# Editing a minibinder against a Bacillota chorismate mutase domain-containing protein

The target is a chorismate mutase domain-containing protein from Bacillota.

Target sequence: MEASRLDELRVNIDQLDEEIIALLAKRFQLTEEVGIYKAANKLTAQDPSRESKQFAKITKLASRNELNPEHATAIYRCLMDVVILRHKEIGRTYGQNNRIGQI

Starting minibinder: MTYEELDQAAKESGNQDAQLMAFAAQRLAQNDDSLWNRMVRAILRIIENGDGDGDGDGADAADEDLIDMLWLFMF

Predicted starting complex, target first:
């Protein structure tokens, strides 16, 4: 009886984790396109003013969905750091792809 | 207004955030002209007002939600 209830909770958490991973994968596909656009247009990868606005939006979104804003901020800090690192890698690779005639 | 026209306006303004917003809006509003037109209106206000100070309270609450989404999409 207790095992059956724990099994139900585990199944539900597993399903949520699949949805979270799928959404993260989709999000990274979109930010990949943003990274390429930034590299092609020589736009800055990171700006403290832009980050401040983004975290204000994250806090607002967390509150509307009854998620602790401190938890949301911690998760999105990690997420943004991953994306920023990827955008820097894209910029480096974009410059390499623009060199022609490598002998 | 097309994406190309919006992108050009953002580039001419020198507002890099507006450039990124225009790019994001094109991706988010695929096949939804109503959403696209609302995003264009909001982005043009940012370009014309500079800081995106926006004096559009009340009726612009939904537009503010669209701009919030664009900010998060860029990172």
């Amino acid at each position: 009886m207790e095992a059956s209830r724990l099994d139900e909770l585990r199944v539900n958490i597993d399903q949520l984790d699949e949805e979270i991973i799928a959404l993260l994968a989709k999000r990274f596909q979109l930010t990949e396109e943003v990274g390429i656009y930034k590299a092609a247009n020589k736009l800055t990868a990171q700006d403290p003013s832009r980050e401040s606005k983004q975290f204000a939006k994250i806090t607002k979104l967390a509150s509307r969905n009854e998620l602790n804003p401190e938890h949301a901020t911690a998760i999105y800090r990690c997420l943004m750091d991953v994306v920023i690192l990827r955008h820097k890698e894209i910029g480096r690779t974009y410059g390499q792809n623009n060199r022609i005639g490598q002998i | 207004m097309t994406y190309e026209e919006l992108d050009q306006a953002a580039k001419e303004s020198g507002n890099q955030d507006a450039q990124l917003m225009a790019f994001a809006a094109q991706r988010l509003a695929q096949n939804d002209d109503s959403l696209w037109n609302r995003m264009v209106r909001a982005i043009l206000r940012i370009i014309e007002n500079g800081d995106g100070d926006g004096d559009g309270d009340g009726a612009d609450a939904a537009d503010e939600d669209l701009i919030d989404m664009l900010w998060l999409f860029m990172f």

All structures and binding outcomes described here were computed, not measured.

## Helix 4 and its neighbors

Round 1 changed M to L at position 74, in binder helix 4, and predicted binding was essentially unchanged. Both side chains only grazed the target's V34, K38, Q54 and H87, so there was apparently little to gain or lose. The starting design remained the incumbent.

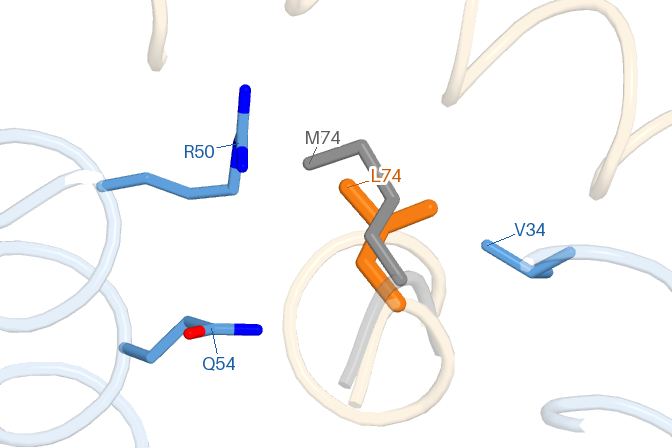
M to L at position 74 near target V34, R50 and Q54, with the old side chain gray, the new one orange and target residues blue. In every panel, a dashed line is a polar contact in that particular model; the text goes by what most predictions agree on, which may be fewer bonds.

Round 2 made two helix 4 edits, D to N at position 65 and F to M at position 73. The variant was level by the score and was set aside. D65's salt bridges with target K60 and R64 became a hydrogen bond to R64, while M73 kept the ring's packing against target L30 but not V34.

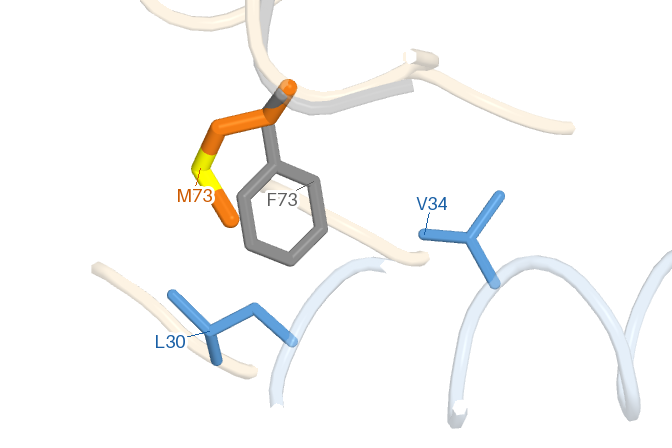
F to M at position 73, with target L30 and V34.

Round 3 combined Y to F at position 3, A to D at position 62 and M to W at position 69. Predicted binding held steady, and the incumbent stayed. Either ring at position 3, in helix 1, merely brushed target Y37, and the two helix 4 positions made no lasting contact.

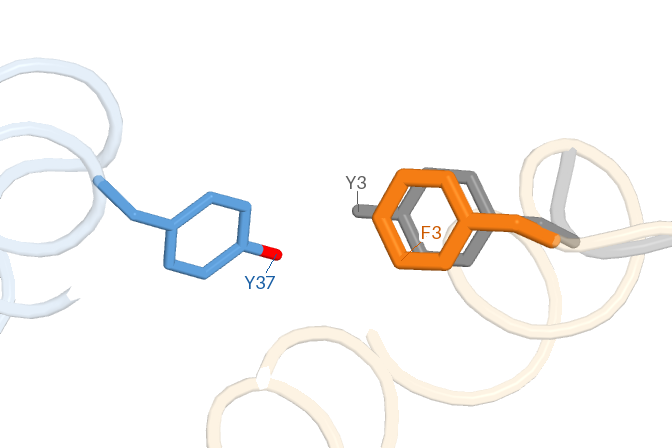
Y to F at position 3, with target Y37.

In round 4, R to Y at position 27 and F to L at position 75 gave a tie by the score, and neither was kept. In helix 2, Y27 replaced a salt bridge to target E33 with packing against L30 and E33. At the binder's tail, L75 lost a backbone hydrogen bond to target R27 but added packing against V83 and I84. Gains and losses may have cancelled.

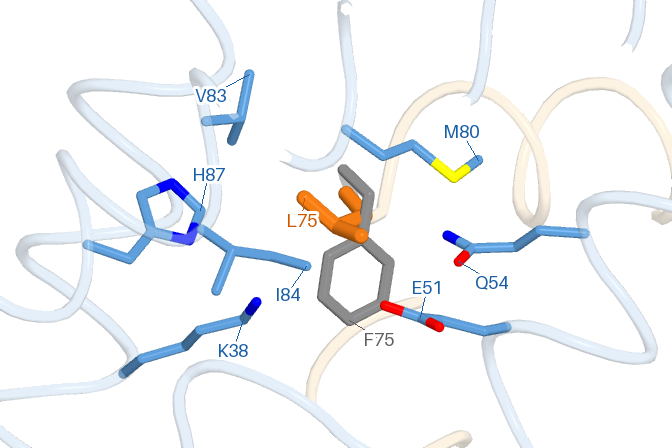
F to L at position 75, with target residues including Q54, M80, V83 and I84.

## Helix 2 and target Y37

Round 5 changed L to K at position 20, in helix 2. Predicted binding was weaker, and the edit was dropped. L20 had nestled against target Y37, K38 and L43, whereas the variant had no reliable pose. A positive charge probably suited this greasy patch poorly, especially beside the target's own lysine.

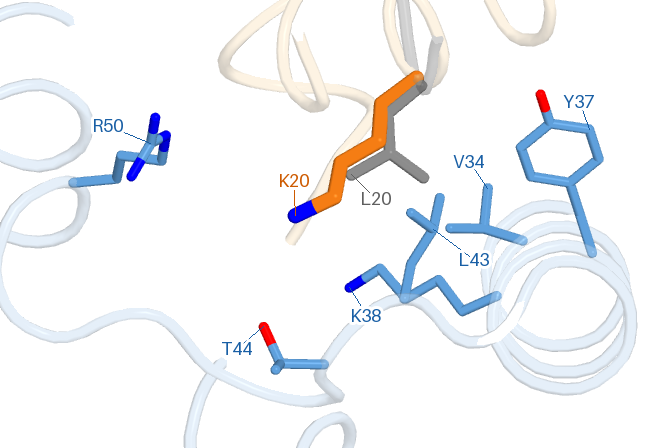
L to K at position 20, with target residues including Y37, K38 and L43.

Round 6 brought L to F at position 20, F to W at position 23 and L to H at position 72. The result was far inferior by the score and was discarded. Besides L20's patch, these edits disturbed F23's packing against target E33, V34 and Y37, and L72's against K57 and I58. Larger rings or added polarity may have spoiled the fit, but the pose was too uncertain to tell.

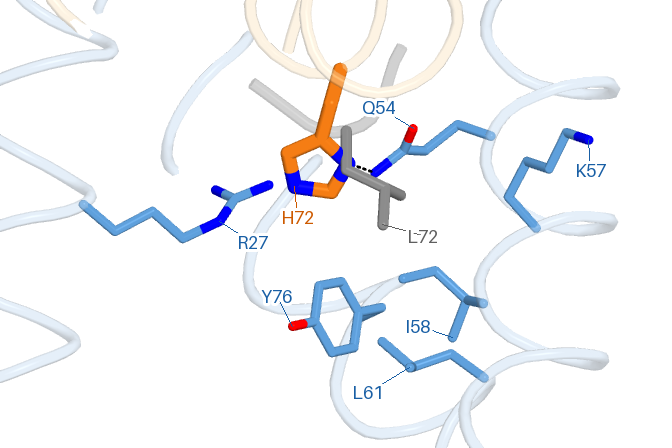
L to H at position 72, with target residues including R27, K57 and I58.

Round 7 tried K to Y at position 11, L to D at position 20 and F to M at position 23. This variant was expected to be a much weaker binder, so the incumbent stood. K11, in helix 1, had only skimmed target Y37 and N41, making the helix 2 edits likelier causes: one put a charge on a hydrophobic patch and the other removed a packed ring. Again, no dependable pose emerged.

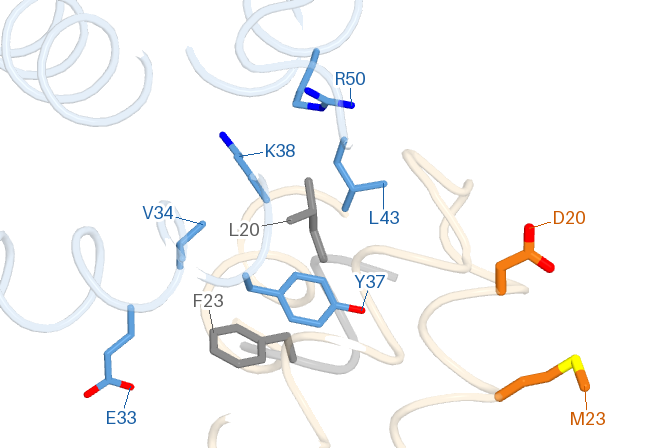
L to D at position 20 and F to M at position 23, laid onto the earlier design's pose, with target residues including V34, Y37 and L43.

## The tail and helix 1

Round 8 changed F to H at position 75, left predicted binding about the same, and was not adopted. H75 kept the backbone hydrogen bond to target R27 and the packing against Q54 and M80. It added packing against R50 and I84 and hydrogen bonds to Q54 and the backbone of A45. This site evidently tolerated a polar ring without rewarding it.

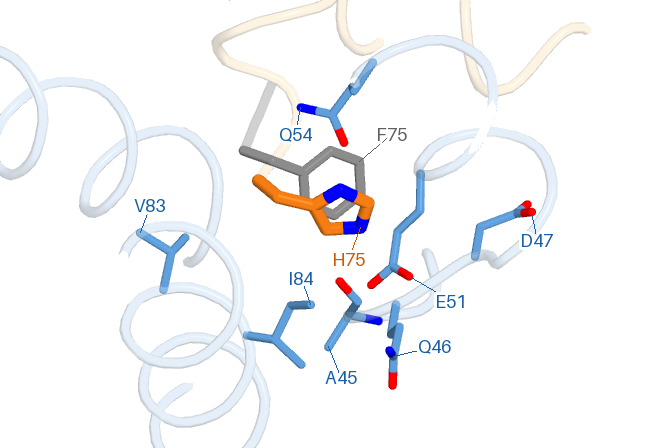
F to H at position 75, with target residues including A45, Q54 and I84.

Round 9 paired D to E at position 7 with A to M at position 59. It was superior by the score and became the incumbent. In helix 1, the longer E7 kept the hydrogen bond to target Y37 and also packed against it. Loop position 59 had no stable contact before or after, so E7 offered the more visible explanation, though it was not tested alone.

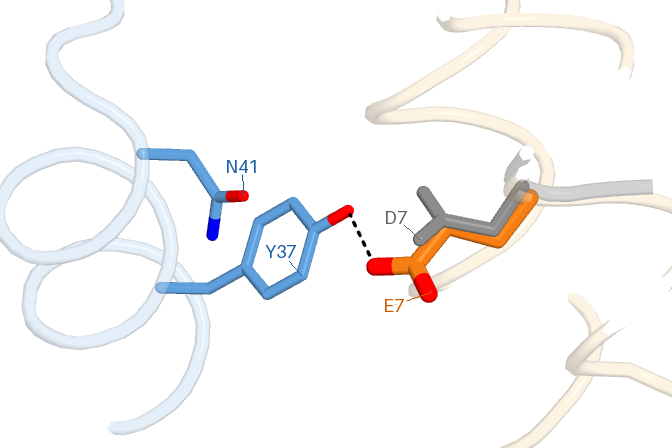
D to E at position 7, with target Y37 and N41.

With Y to V at position 3, round 10 gave weaker predicted binding and was rejected. The light touch on target Y37 vanished, as did binder Q19's packing against target L43. Since F had been tolerated in round 3, a ring here may have helped position the neighboring side chains.

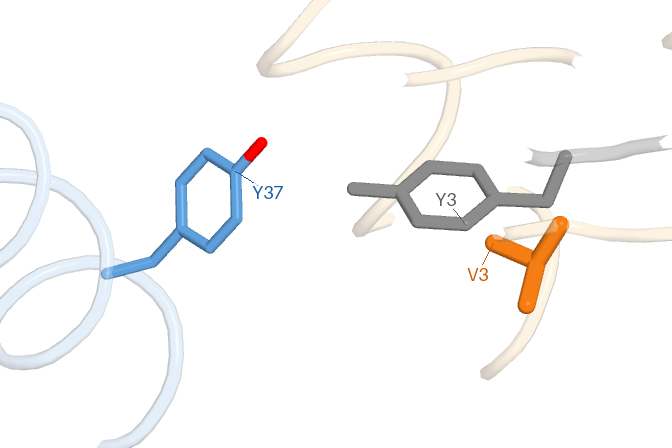
Y to V at position 3, with target Y37.

## Target L30 and E33

Round 11 tested R to Y at position 27 alone. The variant was expected to be a stronger binder and took over as the incumbent. The salt bridge to target E33 gave way to packing against L30 and E33, suggesting that covering this surface was worth more than an exposed charge pair. The benefit may have been masked in round 4 by L75, although the background also differed.

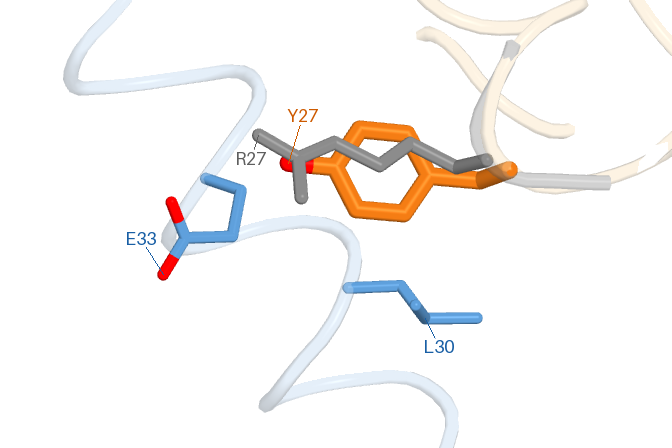
R to Y at position 27, with target L30 and E33.

Round 12 made the edits E to N at position 7, Y to R at position 27 and M to L at position 74. Predicted binding was much weaker, and none was retained. N7 still hydrogen-bonded to target Y37 but no longer packed against it, while binder R27 touched target L30 and restored the E33 salt bridge. L74 kept the incumbent's backbone hydrogen bond to target K38. Because L74 had been neutral in round 1, the other edits were the likelier causes.

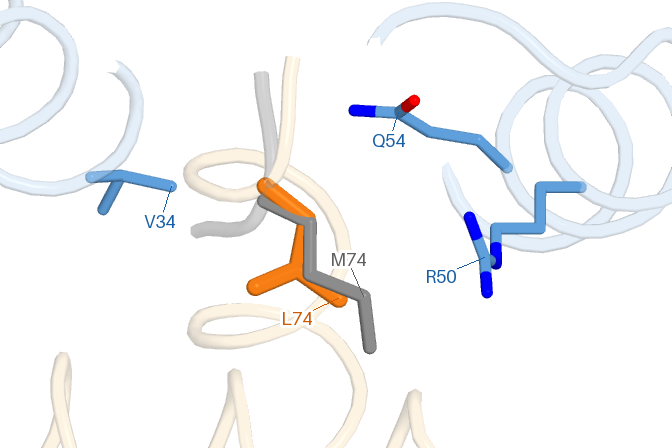
M to L at position 74, with target V34, R50 and Q54.

## The binder's C-terminal region

Round 13, with D to L at position 65 and F to L at position 75, was inferior by the score and went no further. L65 merely packed against target R64, where D65 had formed a salt bridge. L75 kept target M80 and reached V83 but lost Q54, I58 and Y76, and its backbone hydrogen bond moved from R27 to K38. Either edit could have been responsible.

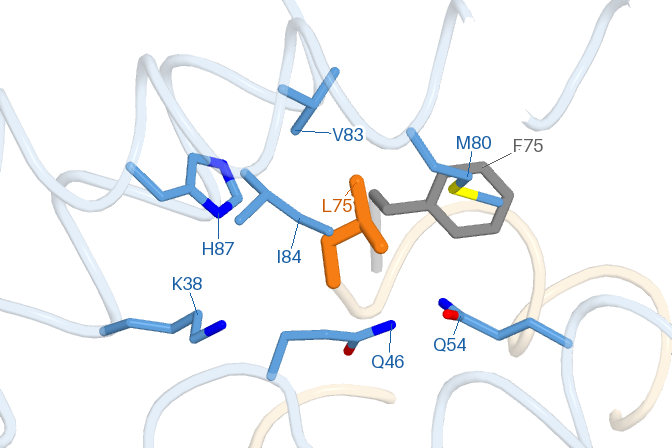
F to L at position 75, with target residues including K38, M80 and V83.

Round 14 changed W to Y at position 71 and F to T at position 75. Predicted binding was stronger, making this the incumbent. In helix 4, Y71 retained packing against target R50 and K53, gave up K57 and gained a hydrogen bond to K53. T75 hydrogen-bonded to target Q54 and packed against M80, V83 and I84. Hydroxyl groups plausibly suited these polar neighbors, but the edits' contributions could not be separated.

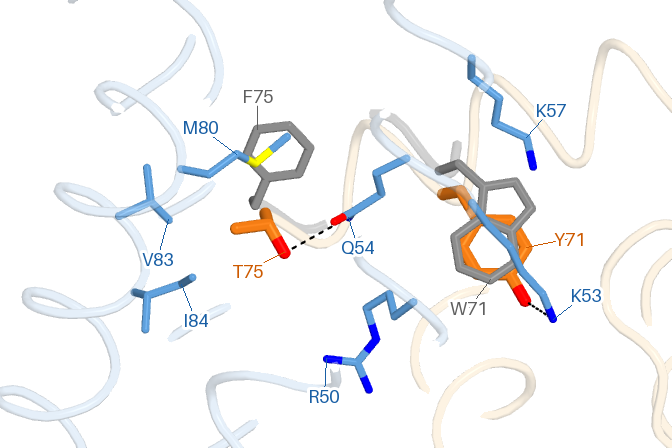
F to T at position 75 and W to Y at position 71, with target residues including K53, Q54 and M80.

Round 15 introduced Q to T at position 16, G to A at position 54 and T to F at position 75. Superior by the score, it replaced the incumbent. In helix 2, T16 kept the packing against target L43 and exchanged hydrogen bonds to T44 for one to R50. The restored F75 packed against target R27, Q54, Y76 and M80, while loop position 54 remained out of steady contact. No edit could be credited alone, but T75 was evidently dispensable.

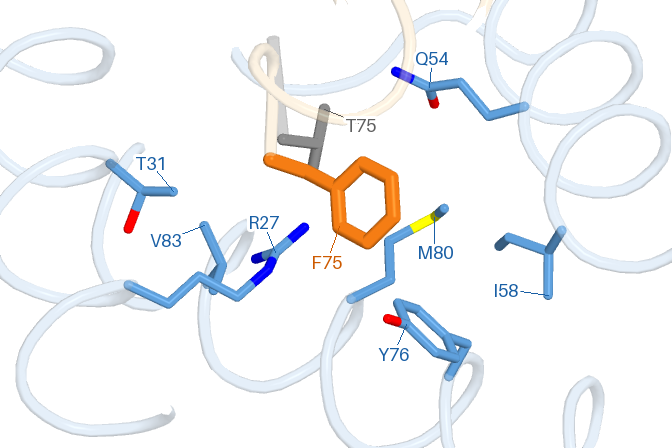
T to F at position 75, with target residues including R27, Q54, Y76 and M80.

## Positions around the interface

Round 16 joined I to V at position 46 with M to I at position 74. The design was expected to be a far weaker binder and was discarded. Position 46, in helix 3, had no steady target contact either way. I74 still packed against target R50 but lost its backbone hydrogen bond to K38, and binder F75 lost its hold on target Y76 and its backbone bond to R27. The β-branched isoleucine may have shifted the tail, though V46 could also have loosened the binder's fold.

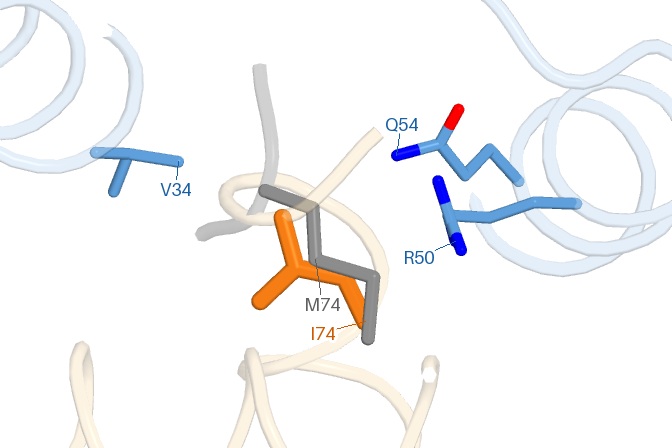
M to I at position 74, with target V34, R50 and Q54.

In round 17, G to A at position 52 and L to F at position 66 made predicted binding much weaker, leaving the incumbent in place. G52, in a loop, had only grazed target K53, and neither A52 nor either residue at position 66, in helix 4, held a steady contact. The contacts did not explain the loss.

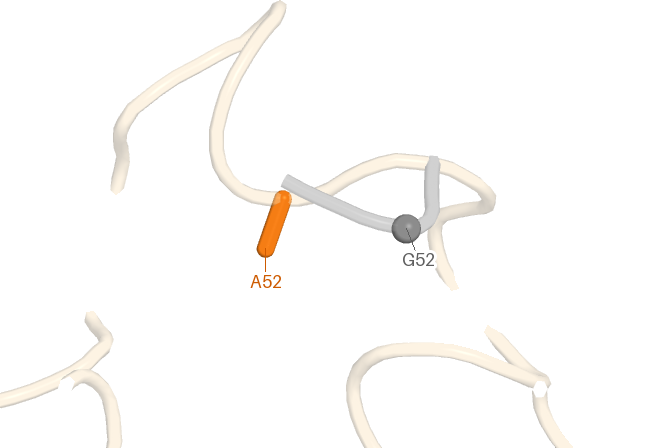
G to A at position 52, with the old binder laid onto the new pose and no target residue close enough to draw.

## What the target wants

The round 15 design was the best overall, far superior to the start by the score and with a confidently predicted interface. It carried E7, T16, Y27, A54, M59 and Y71.

Final sequence: MTYEELEQAAKESGNTDAQLMAFAAQYLAQNDDSLWNRMVRAILRIIENGDGDADGDGMDAADEDLIDMLYLFMF

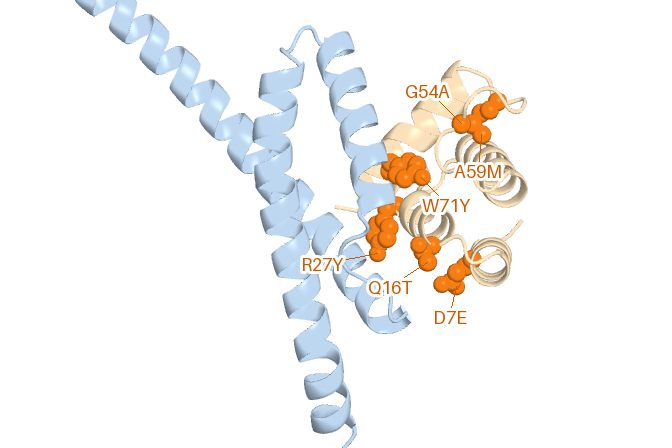
The final complex, with the target pale blue, the binder pale orange and side chains that differ from the start as orange spheres.

The predictions favored hydrophobic binder residues along the target's L30 to L43 stretch: L20 against Y37, K38 and L43, F23 against V34 and Y37, F73 against L30 and V34, and an aromatic Y27 beside E33. Binder E7 and Q19 added hydrogen bonds and packing at target Y37.

On the target's basic face, the best model placed acidic binder residues: D17 by R50 and K53, D68 by K57 and K60, and D65 by K60 and R64, although N65 was tolerated. Binder Y71 and L72 packed along that face, and T16 hydrogen-bonded to target R50. Position 75 accepted F, H or T, each touching target M80 and keeping a backbone hydrogen bond to target R27.

The predictions argued most clearly against a charge at binder position 20, and also against V at position 3 and a return to R at position 27. Edits at positions 23 and 72, I at position 74 and L at position 65 appeared only in losing combinations and warrant caution, as do edits at positions 46, 52 and 66 despite their lack of steady target contact.